# Reading the interface of a minibinder and a peptidase C39-like protein

The surface our binder covers combines a loop near the target's N-terminus, a stretch of β-strand and the ends of short helices, with both hydrophobic and acidic side chains. It belongs to a peptidase C39-like domain-containing protein from Candidatus Methanoperedens nitroreducens.

Target sequence: MRRKILDPLNNQIEVLKVPWYPQQDTEWMCMVNSIKMCLEYMKNTYNNRIIRDTVPNMSIDEIMKITNTRRFTGTVVDSHFIKNLNSNIEGIIFSLEEEVDMNKLSEKIEMGIPSIVLYNCQFLTYGIRGAGHAGVIIGITEDDIIINNPWLGSEYFVSHEVFAPAWELEYNQAILLDPNPQSKLGKEGN

Starting binder, 65 residues with three helices: MDEYYKRMMEEIKKELREFAKKEGMSEEEFEKAYKIMLETKKKFKFSPLDFLDYAKRYIKKEMKQ

Co-folded model of the target and the binder:
């Protein structure tokens, strides 16, 4: 479920073993790829057999369809997006939340559950406001957060100080995952 | 954007030199440390802003502040 890596100051830390795929590594695919990475982790690596047996194996094309992801324009992340995820993906309840704090994401990491954050990637890298992007939080330490993202790469380290303003520009939004072996397909799964 | 990136990295080194001086690092120590910081930047694929933040933490650690 977890692997040990070295941070930029040579301290050993642990991260969730969330897969990363450089293929289809384009800006407008960041949400679809983030969902794919989370689903594969929950299906193959999450420490609960019932959840691993329940979570579907979905292709990029299937995820693009249920998220209504459009080439070049990307994914509209709203209540319809979350409802569609919950109606089509068994074993997990997805929640879109604003003004999420880092302690909530830390609790998810401690539970062995990744979260998807929405943040301003160009602001994070250059201090220039750009478009919102999605990435998967795979680890959180006192000093850093660790992100899997098609744009930034695998196991990308960013300090809390650098991340905070880029996240705030996107209203501190996150998609939280709650494993639920009793979740049903269809609209009732909200 | 190549010229913007290059100029940003030049300003970052200048800022780091001044920061290292304030932390008590000699110019010779800074140049050695900066080479290590650049190797880490490459390894971790730091953007300029992430590099600046990391590099200040590295300097403080070396000077034990």

Every structure and every effect on binding here is a computational prediction, not a measurement. Each variant is built from the best design so far, the parent, and compared with it. All changes are in the binder.

## R57A

R57, on the binder's helix 3, forms a salt bridge with the target's D144. Does R57A cost us any predicted binding?

Yes, some is lost. Alanine only grazes the target's L9, and helix 3 loses packing against Y156 and V162. New contacts elsewhere do not compensate, which suggests that the charge pair matters.

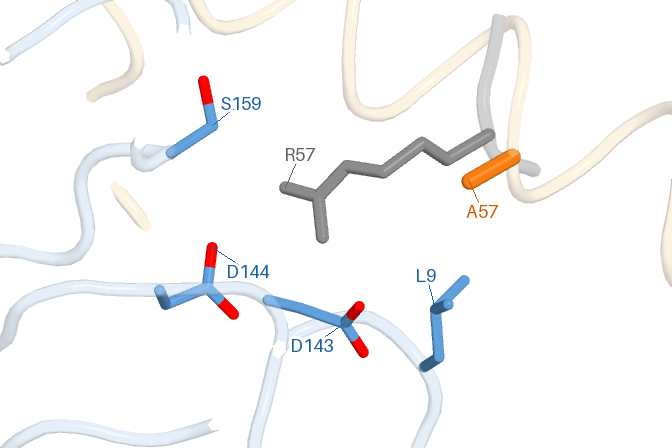
R57A near the target's L9, D143, D144 and S159, with the old side chain gray, the new one orange and target residues blue. In every panel, a dashed line is a polar contact in that particular model; the text follows the consensus of the predictions, so the two can differ.

## I12V

I12, in helix 1, has no lasting contact with the target. Compared with the parent, does I12V improve predicted binding?

No, the two are on a par. Valine stays off the interface too, and although the binder's Y4 and Y5 pick up contacts with the target's Y126, these bring no evident gain. We keep the parent.

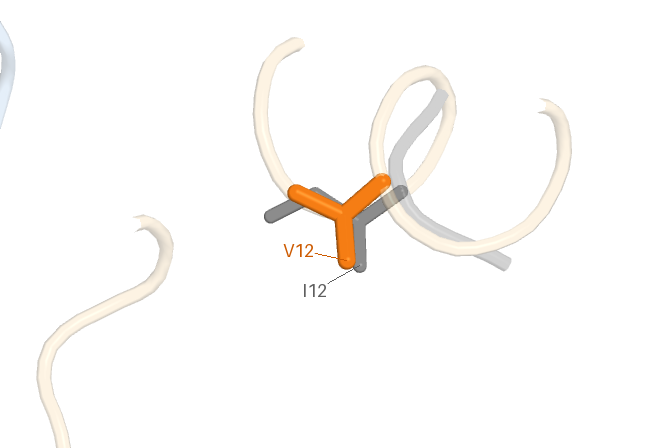
I12V, with no target residue close enough to draw.

## Y4R, Y5P and D53N

In helix 1, Y4 brushes the target's Y126 and I128, while Y5 has no steady partner. D53, in helix 3, hydrogen-bonds to the target's S159, packs against V162 and lies near the like-charged E161. Suppose we introduce Y4R, Y5P and D53N. What happens to predicted binding?

Probably very little. R4 rests on the target's I128, P5 meets Y126, and N53 hydrogen-bonds to E161. Removing a charge repulsion ought to help, but any benefit may be offset within the trio. None is carried forward.

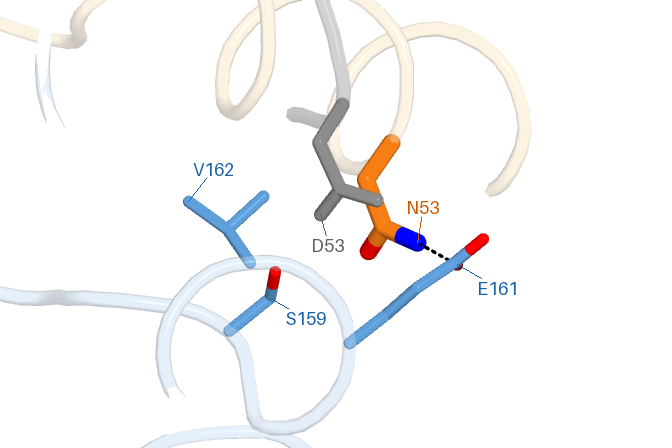
D53N beside the target's S159, E161 and V162.

## Y4R, D50N and A55G

Y4 has only its light touch on the target's Y126 and I128. In helix 3, D50 packs against and hydrogen-bonds to the target's Y156, while A55 makes no steady contact. Do Y4R, D50N and A55G undermine what the parent does well?

No, the prediction is that they build on it, and this variant becomes the parent. R4 packs against the target's I128, N50 hydrogen-bonds to the backbone of F157 and S159, and G55 stays off the interface. The binder's K45 also gains a backbone hydrogen bond to Y156. An amide can both donate and accept hydrogen bonds, which plausibly suits an exposed strand, but we cannot credit any change alone.

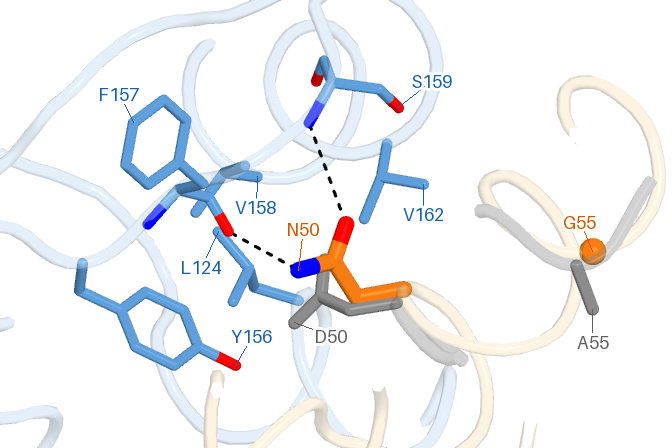
D50N and A55G, with the target's L124, Y156 to S159 and V162.

## F44I, N50F and Y54V

F44, in helix 2, lies against the target's D7, P8 and F157. N50 holds the target's strand backbone, and Y54, in helix 3, covers P8 and L9. Are F44I, N50F and Y54V expected to increase affinity?

No, a large decrease is expected, and the binder cannot be placed reliably. With no contacts to read, we can only suspect that losing two aromatic rings and a hydrogen-bonding amide removes too much at once.

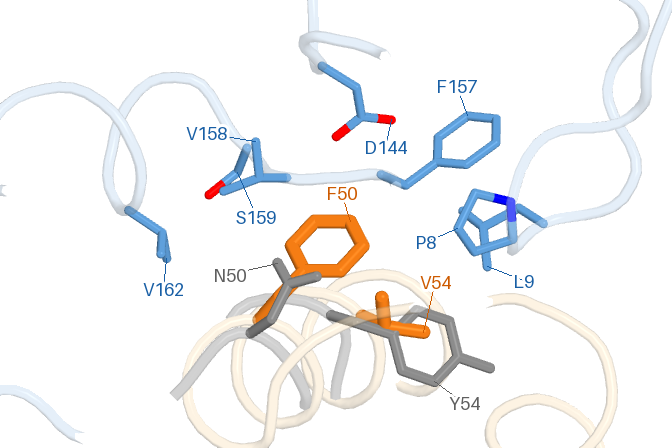
N50F and Y54V, with the target's P8, L9, D144, F157 to S159 and V162.

## M8L, N50I and R57H

The binder's M8, in helix 1, rests on the target's Y126, N50 bonds to the strand backbone, and R57 pairs with D144. Do M8L, N50I and R57H cost us predicted binding?

Yes, a great deal. L8 loses hold of the target, I50 packs against Y156 but has no polar side chain for the backbone, and H57 only skims E161. Histidine is shorter than arginine and mostly uncharged, so it probably cannot replace the salt bridge, though all three losses may contribute.

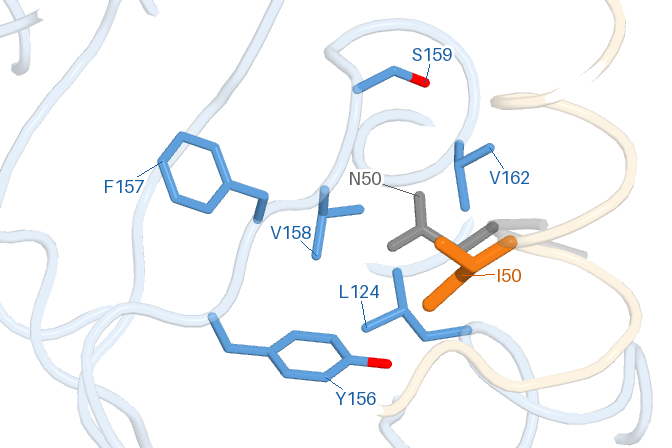
N50I among the target's L124, Y156 to S159 and V162.

## F46V

F46, in the loop before helix 3, sits against the target's P8. Does F46V bind better than the parent in the model?

No, predicted binding declines sharply. Valine makes no steady contact, and the neighboring K45 loses its backbone hydrogen bond to the target's Y156. This single change suggests that a short, branched side chain cannot reach P8 or keep the loop seated.

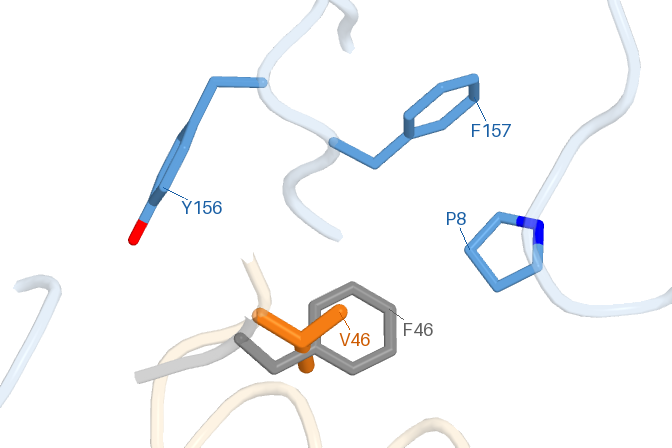
F46V near the target's P8, Y156 and F157.

## Y54N and R57K

Y54 covers the target's P8 and L9, and R57 pairs with D144. Suppose we make Y54N and R57K. What becomes of predicted binding?

It would probably weaken. N54 hardly reaches either hydrophobic residue, while K57 turns to the target's D143 for a salt bridge and a backbone hydrogen bond. Since a charge pair survives, the missing ring is the likelier cause, although the two changes are not separated.

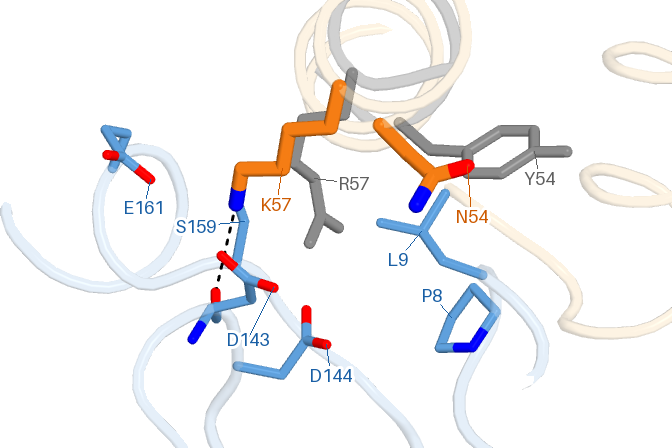
Y54N and R57K, with the target's P8, L9, D143, D144, S159 and E161.

## F44Y

F44 packs against the target's D7, P8 and F157. Does F44Y undermine the parent's predicted hold?

No, it keeps pace. Tyrosine preserves the packing and adds hydrogen bonds to the backbone of the target's L6 and D7. These may only repay the cost of taking the hydroxyl out of water. The parent stays.

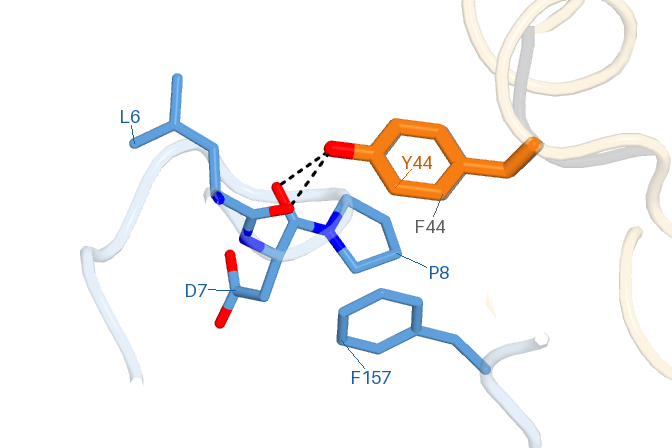
F44Y against the target's L6, D7, P8 and F157.

## D53F

D53 hydrogen-bonds to the target's S159 and touches V162, with its negative charge close to E161. Is D53F expected to increase affinity?

Yes, an increase is expected, and this is our new parent. F53 lies against the target's E161 and V162, while the binder's L49, N50 and R57 gain packing with V162, V158 and D143, respectively. The ring probably both relieves repulsion and covers nonpolar surface. The earlier variant containing D53N gained nothing, hinting that neutrality alone is not enough.

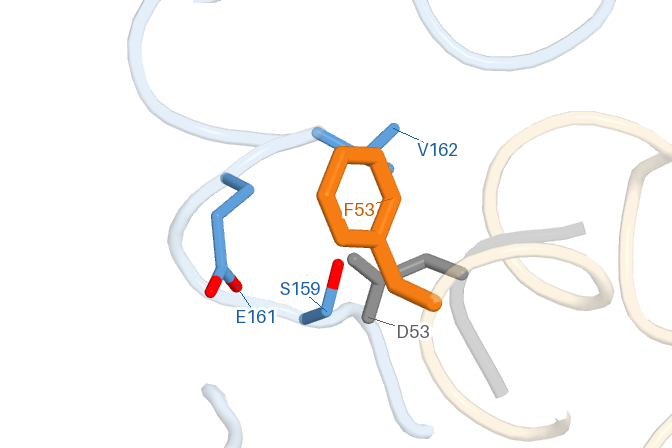
D53F beside the target's S159, E161 and V162.

## R4L, L49P and F53H

R4 touches the target's I128. L49, at the start of helix 3, meets V162, and F53 covers E161 and V162. Do R4L, L49P and F53H cost anything in predicted binding?

No, binding holds. L4 and H53 keep the same partners, and P49 reaches the target's T125 as well as V162. Proline is often tolerated in a helix's first turn, and histidine still offers a flat ring. With no gain, we keep the parent.

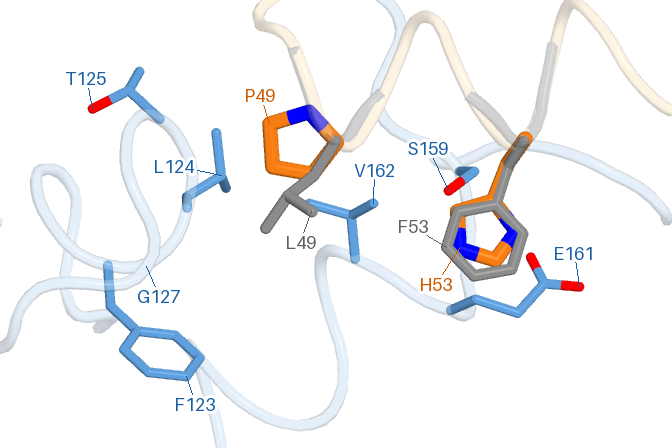
L49P and F53H, with the target's F123 to T125, G127, S159, E161 and V162.

## Y54F

Y54 lies over the target's P8 and L9. Set beside the parent, does Y54F improve predicted binding?

No, it comes out level, and the parent stays. Phenylalanine covers the same two residues, so the hydroxyl appears dispensable.

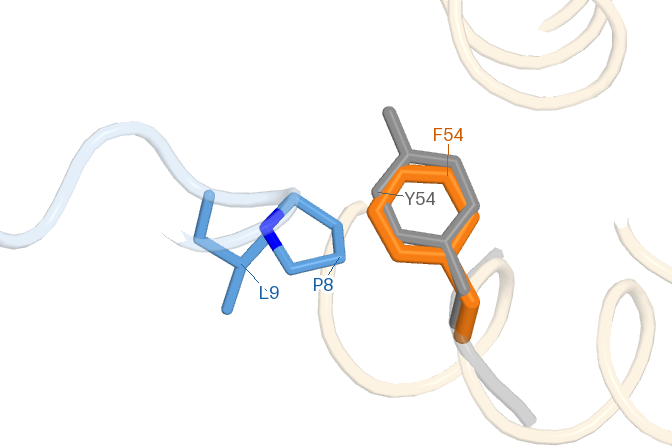
Y54F against the target's P8 and L9.

## F46Y, F53Y and Y54L

F46 touches the target's P8, F53 covers E161 and V162, and Y54 spans P8 and L9. Suppose we introduce F46Y, F53Y and Y54L. How does predicted binding respond?

It would probably weaken greatly. Y46 meets the target's P8 and F157, and Y53 keeps its partners, but L54 touches only L9. The binder's R57 also loses a salt bridge to E161. Uncovering P8 may be to blame, though either new hydroxyl could contribute.

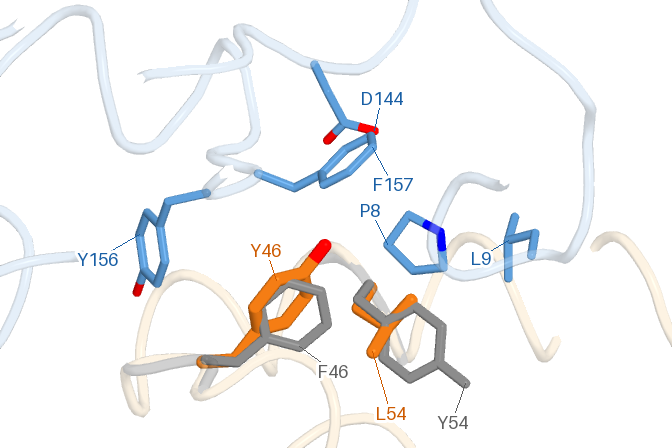
F46Y and Y54L, with the target's P8, L9, D144, Y156 and F157.

## R4V and R57A

R4 rests on the target's I128, and R57 now forms salt bridges with D143, D144 and E161. Do R4V and R57A undermine the parent's strengths?

Yes, severely, according to the prediction. V4 has no steady contact, and A57 just grazes the target's L9. R57A was already unfavorable alone, so abandoning this acidic cluster probably explains much of the drop.

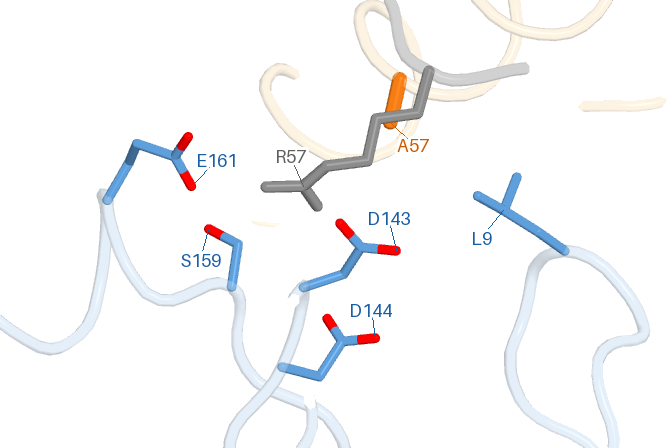
R57A near the target's L9, D143, D144, S159 and E161.

## R57D and K61W

R57 engages the acidic cluster, while K61, farther along helix 3, touches the target's L9 and hydrogen-bonds to its backbone. Should we expect R57D and K61W to increase affinity?

No, we should expect a steep decrease, and no dependable binding geometry emerges. Aspartate would face the target's own negative charges, and tryptophan is a bulky substitute for lysine, but both explanations remain inferences.

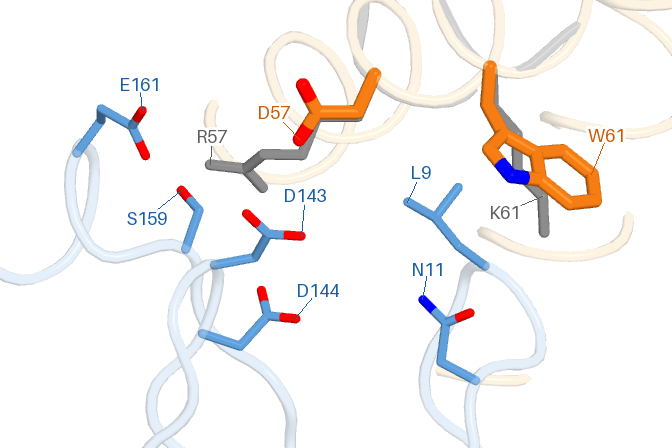
R57D and K61W laid onto the parent's pose, with the target's L9, N11, D143, D144, S159 and E161.

## S47N and N50W

S47, in the loop, touches the target's T125 and hydrogen-bonds to the L124 backbone. N50 packs against V158 and bonds to S159 and the strand backbone. Do S47N and N50W cost us predicted binding?

Yes, heavily. N47 keeps serine's contacts, and W50 still bonds to the target's F157 backbone, but the hydrogen bonds to S159 disappear, as does the binder's contact with I128. Tryptophan may be too large here, though it was not tested alone.

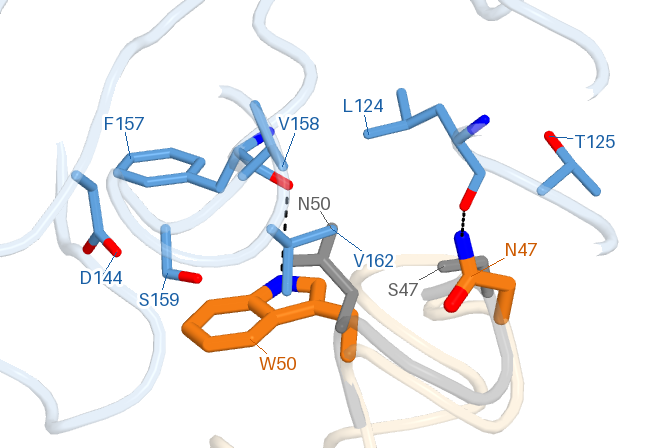
S47N and N50W, with the target's L124, T125, D144, F157 to S159 and V162.

## S47T and F53H

S47 contacts the target's L124 and T125, and F53 covers E161 and V162. Compared with the parent, do S47T and F53H improve predicted binding?

No, it is about equal, so neither is kept. T47 retains serine's contacts, adding packing against the target's L124 and a backbone hydrogen bond to Y156. H53 again keeps phenylalanine's partners. Both changes seem to preserve the chemistry needed.

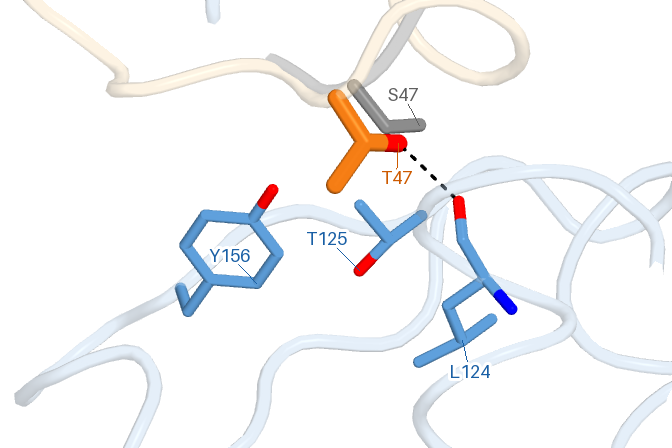
S47T beside the target's L124, T125 and Y156.

## T40V and F46M

T40, in helix 2, and F46, in the loop, both press against the target's P8. Suppose we make T40V and F46M. What happens to predicted binding?

It would likely improve, and both changes are carried forward. V40 and M46 still meet the target's P8, while R57 loses its salt bridge to D144, so the contacts do not explain the gain. Perhaps valine's extra methyl and methionine's flexible reach fit the proline better.

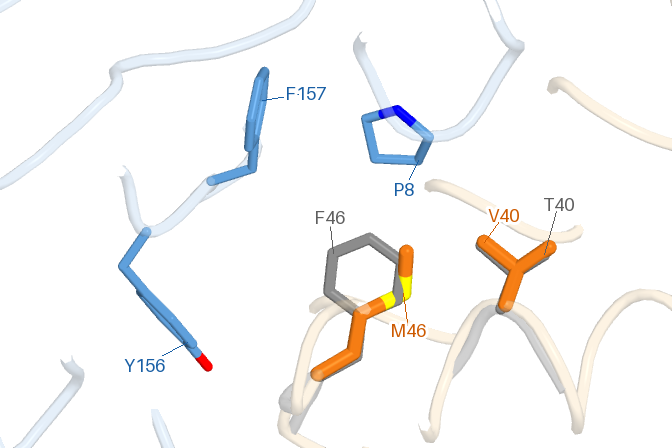
T40V and F46M, with the target's P8, Y156 and F157.

## What this target wants from a binder

The best design carries Y4R, T40V, F46M, D50N, D53F and A55G. It is predicted to bind far better than the starting design, with a confidently modelled interface.

Final sequence: MDERYKRMMEEIKKELREFAKKEGMSEEEFEKAYKIMLEVKKKFKMSPLNFLFYGKRYIKKEMKQ

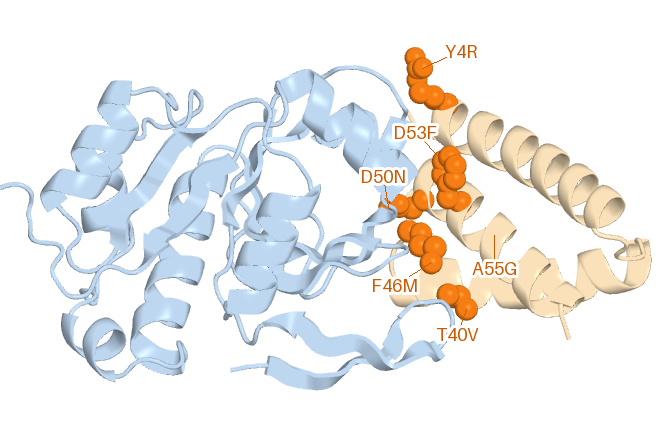
The final complex, with the target pale blue, the binder pale orange and side chains that differ from the start as orange spheres.

The predictions favor hydrophobic cover over the target's P8 and L9, supplied by binder positions 40, 44, 46, 54 and 58. Phenylalanine or tyrosine serves at 44 and 54. Position 46 appears to need reach, as with methionine or phenylalanine.

Along the target's F157 to S159, they favor a compact hydrogen-bonding asparagine at binder position 50. Position 53 suits phenylalanine, or apparently histidine, over E161 and V162, and position 57 suits arginine facing the acidic cluster. Serine or threonine at 47 holds the target's L124 backbone, K61 holds that of L9, and helix 1 rests on Y126 and I128.

The predictions argue against valine at 46, alanine at 57 and negative charge facing the acidic cluster. Hydrophobic replacements at 50 and nonaromatic ones at 54 also look best avoided, though these were tested only alongside other changes.